# Tuning a minibinder against a MaoC family dehydratase

The surface this binder covers consists of an exposed strand edge, a neighbouring helix, and a loop leading into a short strand, with hydrophobic side chains scattered among arginines and lysines. It belongs to a MaoC family dehydratase from Escherichia albertii. All structures and binding outcomes here are computed predictions, and none comes from an assay.

Target sequence: MTEAHIVAFAGITGDFFDVHMDDEFARQQGFPGRIAHGLLGLALTDGLKTRCTVRLRGIATLGWNWSFCEPLLPGDRISARICVVKKRPTKNSARGIVTFALQVINQQDVVIQQGETLLMMQY

Starting minibinder, 65 residues: MRIELVFYLDDDGDVRSILILDFDDGRREVYYGDDLEEVARAIRELLSADDRALFEVRPRRRRRR

Predicted structure:
Amino acid sequence: MTEAHIVAFAGITGDFFDVHMDDEFARQQGFPGRIAHGLLGLALTDGLKTRCTVRLRGIATLGWNWSFCEPLLPGDRISARICVVKKRPTKNSARGIVTFALQVINQQDVVIQQGETLLMMQY
Amino acid sequence: MRIELVFYLDDDGDVRSILILDFDDGRREVYYGDDLEEVARAIRELLSADDRALFEVRPRRRRRR
Repeated sequence: MTEAHIVAFAGITGDFFDVHMDDEFARQQGFPGRIAHGLLGLALTDGLKTRCTVRLRGIATLGWNWSFCEPLLPGDRISARICVVKKRPTKNSARGIVTFALQVINQQDVVIQQGETLLMMQY
Repeated sequence: MRIELVFYLDDDGDVRSILILDFDDGRREVYYGDDLEEVARAIRELLSADDRALFEVRPRRRRRR
């Protein structure tokens, strides 16, 4: 993840808060420099799950319950761990609602974001 | 059995995946997603019908380097 991602996300969302845009402001808040938007970290993680060879058969995200534990910094490399928590059938047997737990982990094995997502699955 | 899917961006910009199966007896099996036949076989043979329905295995869409 780079500063270019941060600037692009700010441009898409309109969120130009100085903690994301100004290294000196961010240092005054106690960070090492500018930090990514918390939602950028979530968005990058969600996007990665569509680009790998083992994929979930999800057709729609129904919800997020999410915590931002540590800042995501320029130069960080992220990985994600997804666990199946709960499966709930629907009246349509070709679909189900599944709760997944996720952890976003940086290159130092620190969990920086975590939570649950509720996906509509198409079997 | 507990099923984990790990994914990350490697140095070349490719997204890698790892399927981890934690069995009730404490045994842990690791399947690399780029081993398409092995990971597909693991999903087909080791997961319950309800669990294997959650996953699909596809070749990685190549990106320009």

Each step makes substitutions in the template, meaning the best binder so far.

## L36→V and F55→V

What happens when valine replaces both a leucine in the binder's first helix and a phenylalanine in its fourth strand?

The variant is predicted to bind far worse and is dropped. In the template, L36 rests against target T53, while F55 meets target L56 and hydrogen-bonds through its backbone to target R57. The variant cannot be placed reliably on the target, so lost hydrophobic bulk is only a possible cause.

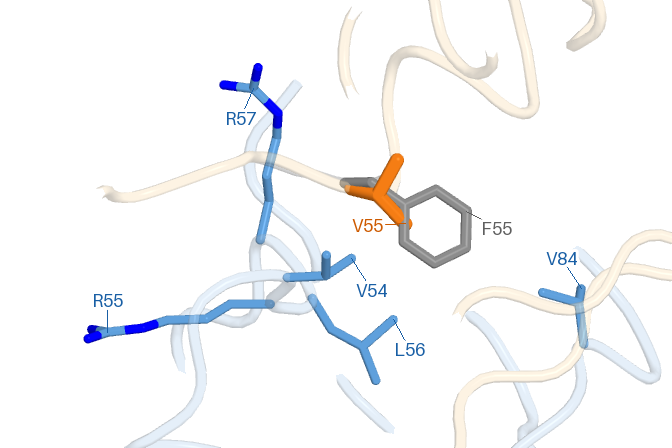
F55→V near target V54, L56 and R57, with the old side chain gray, the new one orange and target residues blue. These views use one predicted model apiece and draw its polar contacts as dashes; only those that persist from model to model count as bonds in the text.

## F7→L and V15→D

How does the binder fare with a smaller hydrophobe in its first strand and an acid in its second?

Predicted binding is about the same, and the template stays. L7 retains F7's contacts with target L48 and I82 and its backbone bond to target A80, but trades packing on target K49 and A80 for C52. D15 merely grazes target R51 and C52, where V15 sits snugly. Gains elsewhere, including a backbone bond from binder L9 to target I78, may offset the losses.

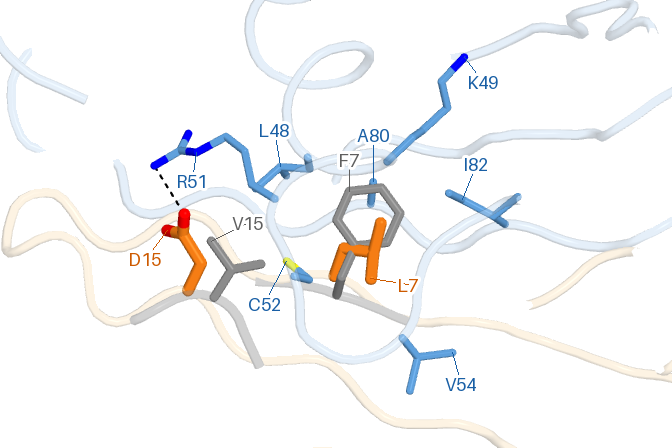
F7→L and V15→D among target L48, K49, R51, C52 and I82.

## L54→N and F55→Y

What follows from adding polarity where the binder's second helix meets its fourth strand?

These substitutions are predicted to weaken binding greatly, and neither is kept. The template's L54 nestles against target V84, M121 and Y123, with its F55 against target L56. An amide and a hydroxyl plausibly suit these hydrophobic surroundings poorly, though the variant gives no dependable complex to inspect.

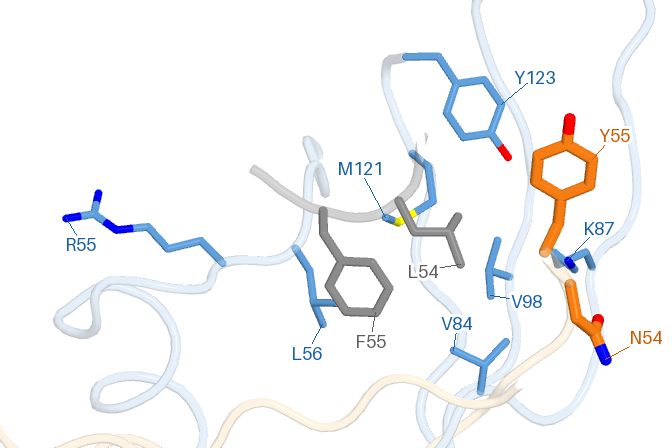
L54→N and F55→Y, overlaid on the template's pose, near target L56, V84, M121 and Y123.

## E56→R and V57→R

What do adjacent arginines do in the binder's fourth strand?

This design is predicted to bind far more weakly and is set aside. Binder E56 forms a salt bridge with target R57 and lies against target R55, whereas binder V57 only brushes target T53. Repulsion between arginines is a reasonable inference, but the variant's position on the target is uncertain.

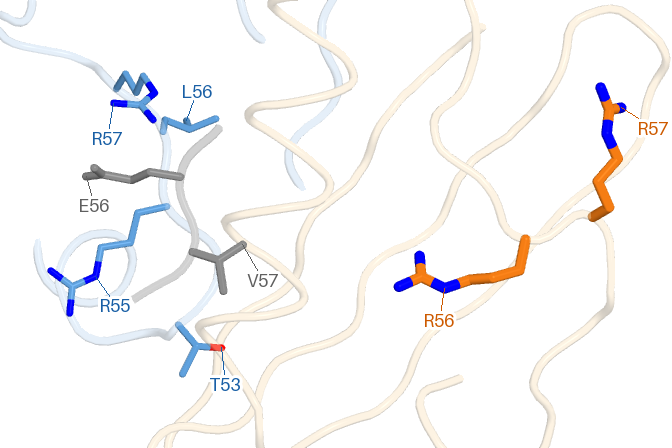
E56→R and V57→R, overlaid on the template's pose, beside target T53, R55 and R57.

## V57→A and R63→I

Does it matter if that valine shrinks and an arginine in the binder's tail becomes isoleucine?

The pair is predicted to bind worse, so the template stands. A57 skims target T53 just as V57 does, and binder position 63 has no lasting contact in either form. Binder L36 loses its packing on target T53, but the contacts offer little further explanation.

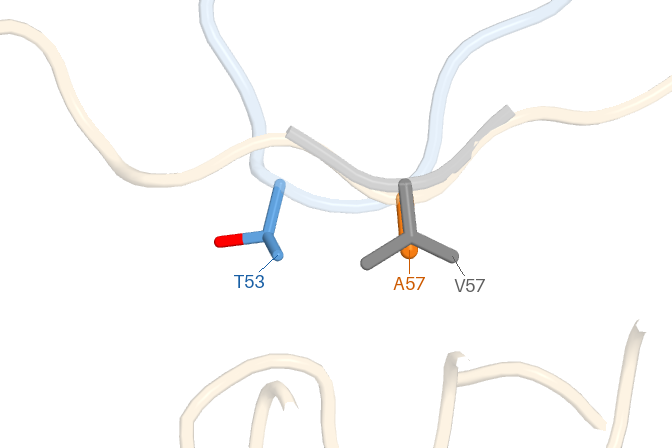
V57→A next to target T53.

## S17→L and L54→V

What comes of a leucine in the binder's second strand together with a valine in its second helix?

Much weaker binding is predicted, and both are discarded. Binder S17 hydrogen-bonds to target T53 and the backbone of target V54, which a leucine side chain cannot do. Valine may also fall short of the hydrophobic patch that binder L54 reaches. With no trustworthy model of the complex, either could be responsible.

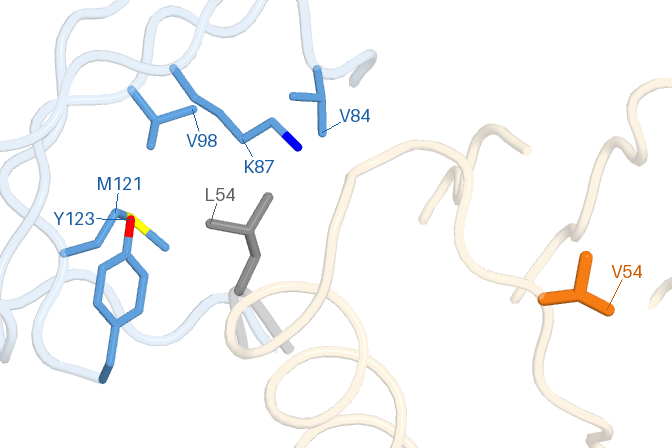
L54→V, overlaid on the template's pose, facing target V84, M121 and Y123.

## S17→D and A53→K

What if binder position 17 takes aspartate while the second helix gains a lysine?

The variant is predicted to bind better and becomes the template. D17 hydrogen-bonds to the backbone of both target T53 and V54 and packs on target C52 and T53. A carboxylate is well suited to accepting bonds from backbone amides. K53 keeps alanine's contact with target Y123 and adds a backbone bond to target R57. A salt bridge also appears between binder E4 and target R81, so the gain may have several sources.

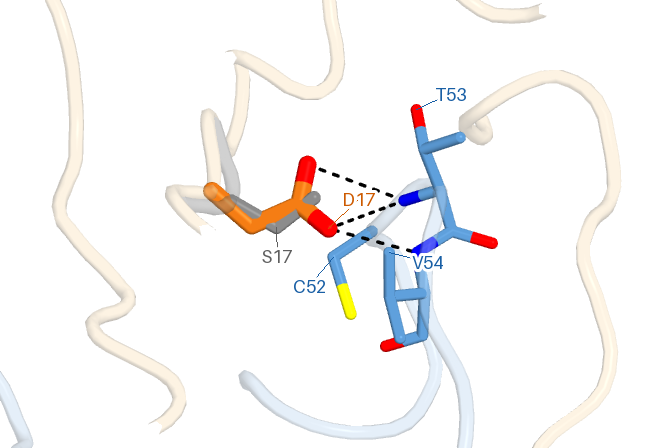
S17→D beside target C52, T53 and V54.

## L5→Y and E56→D

How do an aromatic ring in the binder's first strand and a shorter acid in its fourth affect binding?

Together they are predicted to weaken it, and the template is retained. Y5 keeps L5's packing on target V54, adds target C52 and I82, and hydrogen-bonds to the backbone of that valine. D56 preserves the salt bridge to target R57. However, binder E4, V15 and L36 lose packing, perhaps because accommodating the ring shifts the interface.

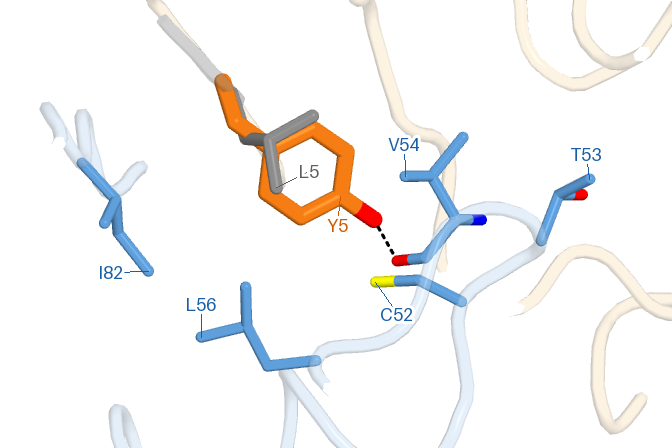
L5→Y among target C52, V54, L56 and I82.

## K53→E and P59→H

What is the effect of reversing the charge at binder position 53 and putting histidine in the tail?

Predicted binding hardly moves, and neither is adopted. Like K53, E53 touches target Y123 and bonds through its backbone to target R57. H59 likewise keeps proline's backbone bond to target R55. Such bonds need no particular side chain, which may explain the tolerance.

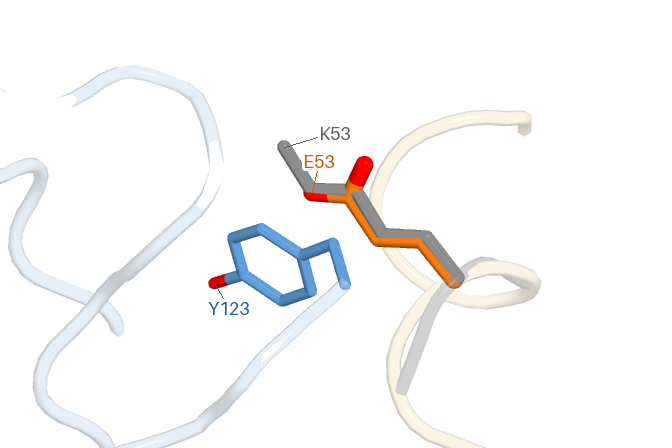
K53→E next to target Y123.

## G33→S and L36→I

How does the binder respond to a serine in a loop and an isoleucine in its first helix?

It is predicted to bind about as well, leaving the template unchanged. G33's backbone bond to target T53 gives way to packing by S33, and I36 leans on that threonine as L36 does. The exchange appears roughly even.

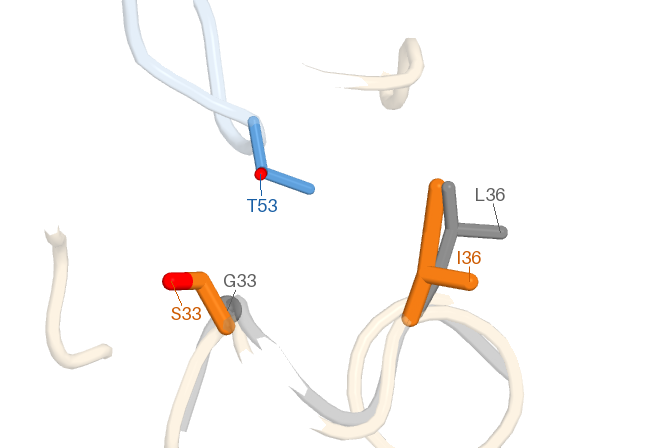
G33→S and L36→I around target T53.

## L9→E

What happens when a leucine in the binder's first strand becomes glutamate?

This substitution is predicted to strengthen binding and joins the template. L9 lies against target L48, whereas E9 forms a salt bridge with R51 on the same target helix. As the only change, it earns the credit, probably because pairing with the arginine is worth more than the hydrophobic contact it replaces.

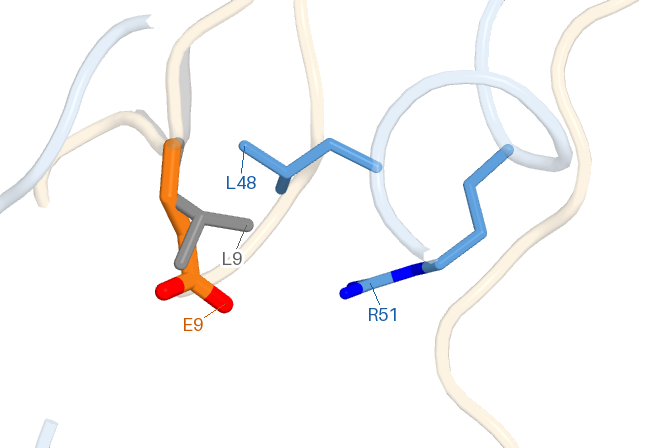
L9→E near target L48 and R51.

## L54→W and F55→L

What results from enlarging binder position 54 while shrinking its neighbour?

The design is predicted to bind more weakly and is not kept. W54 still meets target V84 and M121, but exchanges target Y123 for L56 and F100. L55 gives up F55's packing on target V54 and L56, and binder V39 and I43 also lose touch with target V54. Tryptophan's longer reach apparently fails to make up for this looser packing.

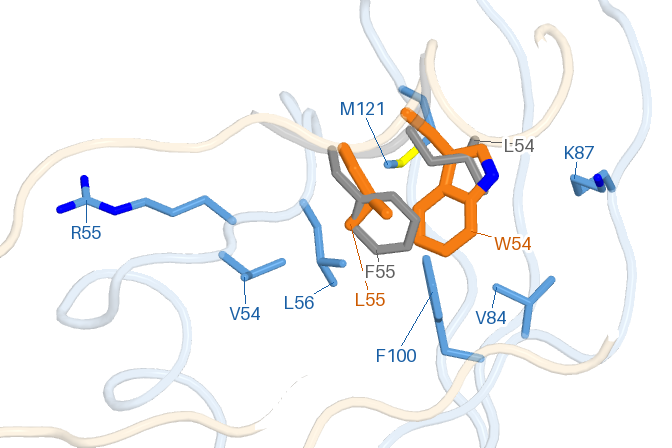
L54→W and F55→L among target V54, L56, V84, F100 and M121.

## D11→M

Does replacing an aspartate with methionine in a binder loop make a difference?

Binding is predicted to stay about level, and the template keeps D11. Its salt bridge to target R77 disappears, and M11 finds no stable partner. That bridge seems to contribute little, as is common for charge pairs exposed to water.

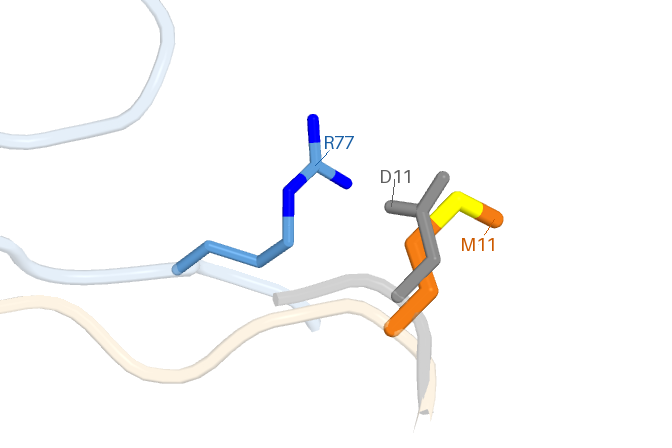
D11→M beside target R77.

## I3→L and E4→D

What do conservative substitutions at the start of the binder's first strand do?

They leave predicted binding essentially unchanged and are not carried forward. L3, like I3, makes only glancing contact with target I82, C83 and V84. D4 loses E4's packing on target C83 but holds the salt bridge to target R81, suggesting that either acid can serve.

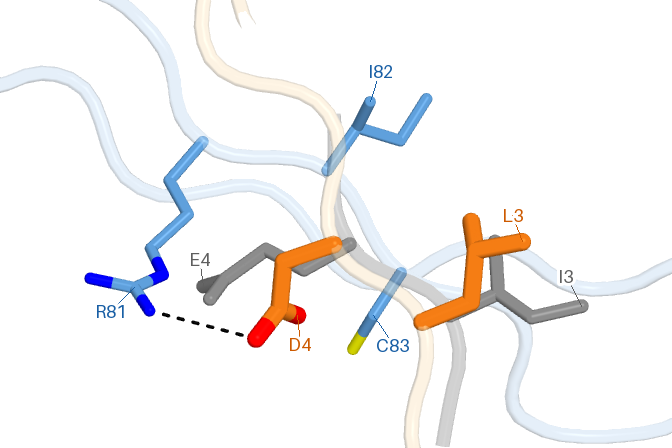
I3→L and E4→D along target R81, I82 and C83.

## E4→R and D11→F

What if the binder's acids at positions 4 and 11 become arginine and phenylalanine?

The variant is predicted to bind worse, so both acids stay. R4 still touches target C83 but cannot pair with target R81, and F11 lies against target R77 in place of a salt bridge. Since D11→M removes that bridge at little predicted cost, the charge reversal at position 4 is the likelier cause, though it is not tested alone.

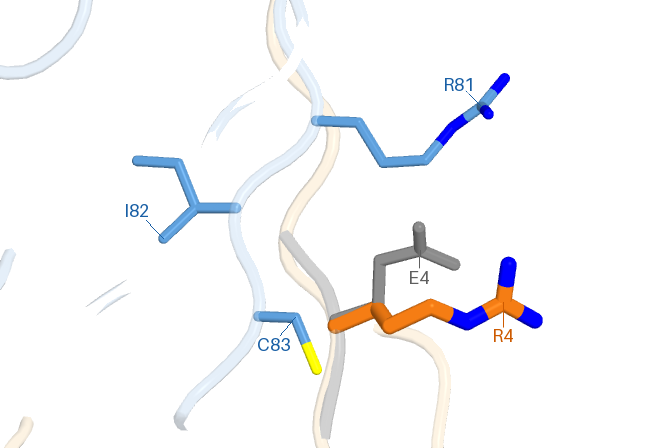
E4→R near target R81, I82 and C83.

## L5→I and Y8→W

How does the binder's first strand fare with an isoleucine and a tryptophan?

This design is predicted to bind more tightly and takes over as the template. I5 keeps L5's contact with target V54 and its backbone bond to target I82, and now packs on I82 as well. W8 rests on target S79 just as Y8 does. Branched close to the backbone, isoleucine favors strands and may improve the fit without tyrosine's bulk, but its share cannot be separated from tryptophan's.

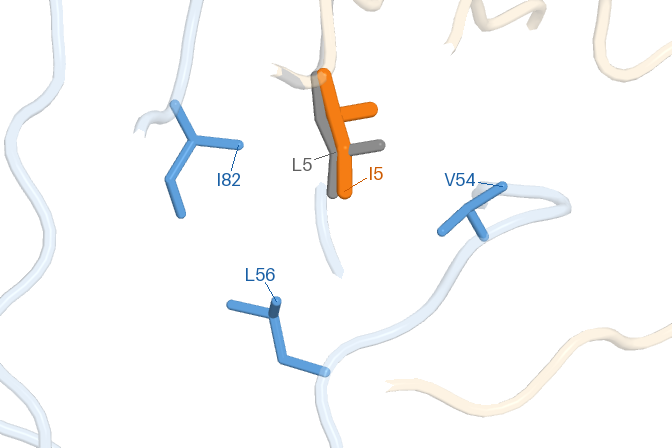
L5→I among target V54, L56 and I82.

## D17→S and D50→E

What follows when binder position 17 returns to serine and an acid in the second helix lengthens?

The combination is predicted to weaken binding, and the template holds. S17 touches target C52 but lacks D17's hydrogen bonds to the backbone of target T53 and V54. E50 retains D50's salt bridge to target K87 and adds packing there. This points to the loss of aspartate 17, in agreement with the earlier step that introduces it.

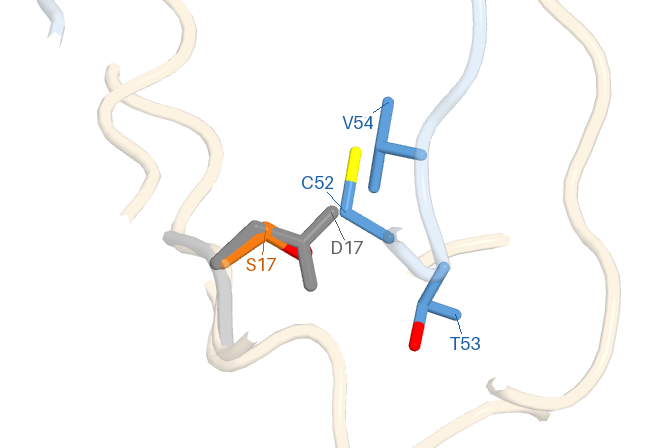
D17→S beside target C52, T53 and V54.

## R60→E

What does a charge reversal in the binder's tail do?

No appreciable change in binding is predicted, so R60 remains. The arginine scarcely reaches target T53, whereas E60 forms a salt bridge with target R51. Meanwhile binder G33 loses its backbone bond to target T53. The new bridge may add little because binder E9 already pairs with that arginine.

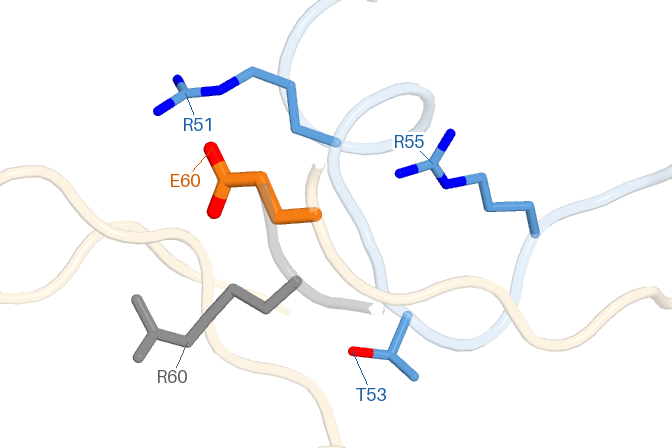
R60→E near target R51, T53 and R55.

## The final design and what the target wants

The best design carries L5→I, Y8→W, L9→E, S17→D and A53→K. It is predicted to bind far better than the starting binder, and its interface is modelled with confidence.

Final sequence: MRIEIVFWEDDDGDVRDILILDFDDGRREVYYGDDLEEVARAIRELLSADDRKLFEVRPRRRRRR

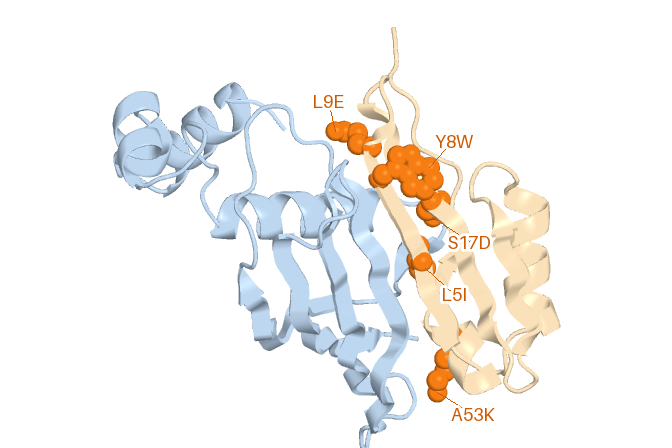
The whole final complex, with the target pale blue, the binder pale orange and side chains that differ from the start as orange spheres.

The predictions favor a binder that pairs backbone to backbone with two stretches of the target. Binder positions 3, 5 and 7 run along target V84, I82 and A80, while binder positions 54, 56 and 58 follow target R57, R55 and T53.

Hydrophobic side chains of suitable size support this pairing. The favored binder has isoleucine at 5, accompanied by tryptophan at 8, and phenylalanine at 7, where leucine also appears acceptable. Its L54 meets target V84, M121 and Y123, and its F55 covers target V54 and L56. Every variant altering either of those last two binder residues is predicted to bind worse, although each carries a second substitution.

Acids are favored at particular binder positions: 9 for target R51, 4 for target R81, 56 for target R57, and aspartate at 17 for the backbone of target T53 and V54. Not every salt bridge matters, however, since removing one at binder position 11 or adding one at 60 leaves predicted binding much the same. Binder position 53 appears to accept either charge.

With the caution due to paired substitutions, the predictions argue against arginine at binder positions 4 and 56, tyrosine at 5, leucine at 17, replacing the valine at 57, and resizing or adding polarity to the hydrophobic pair at 54 and 55.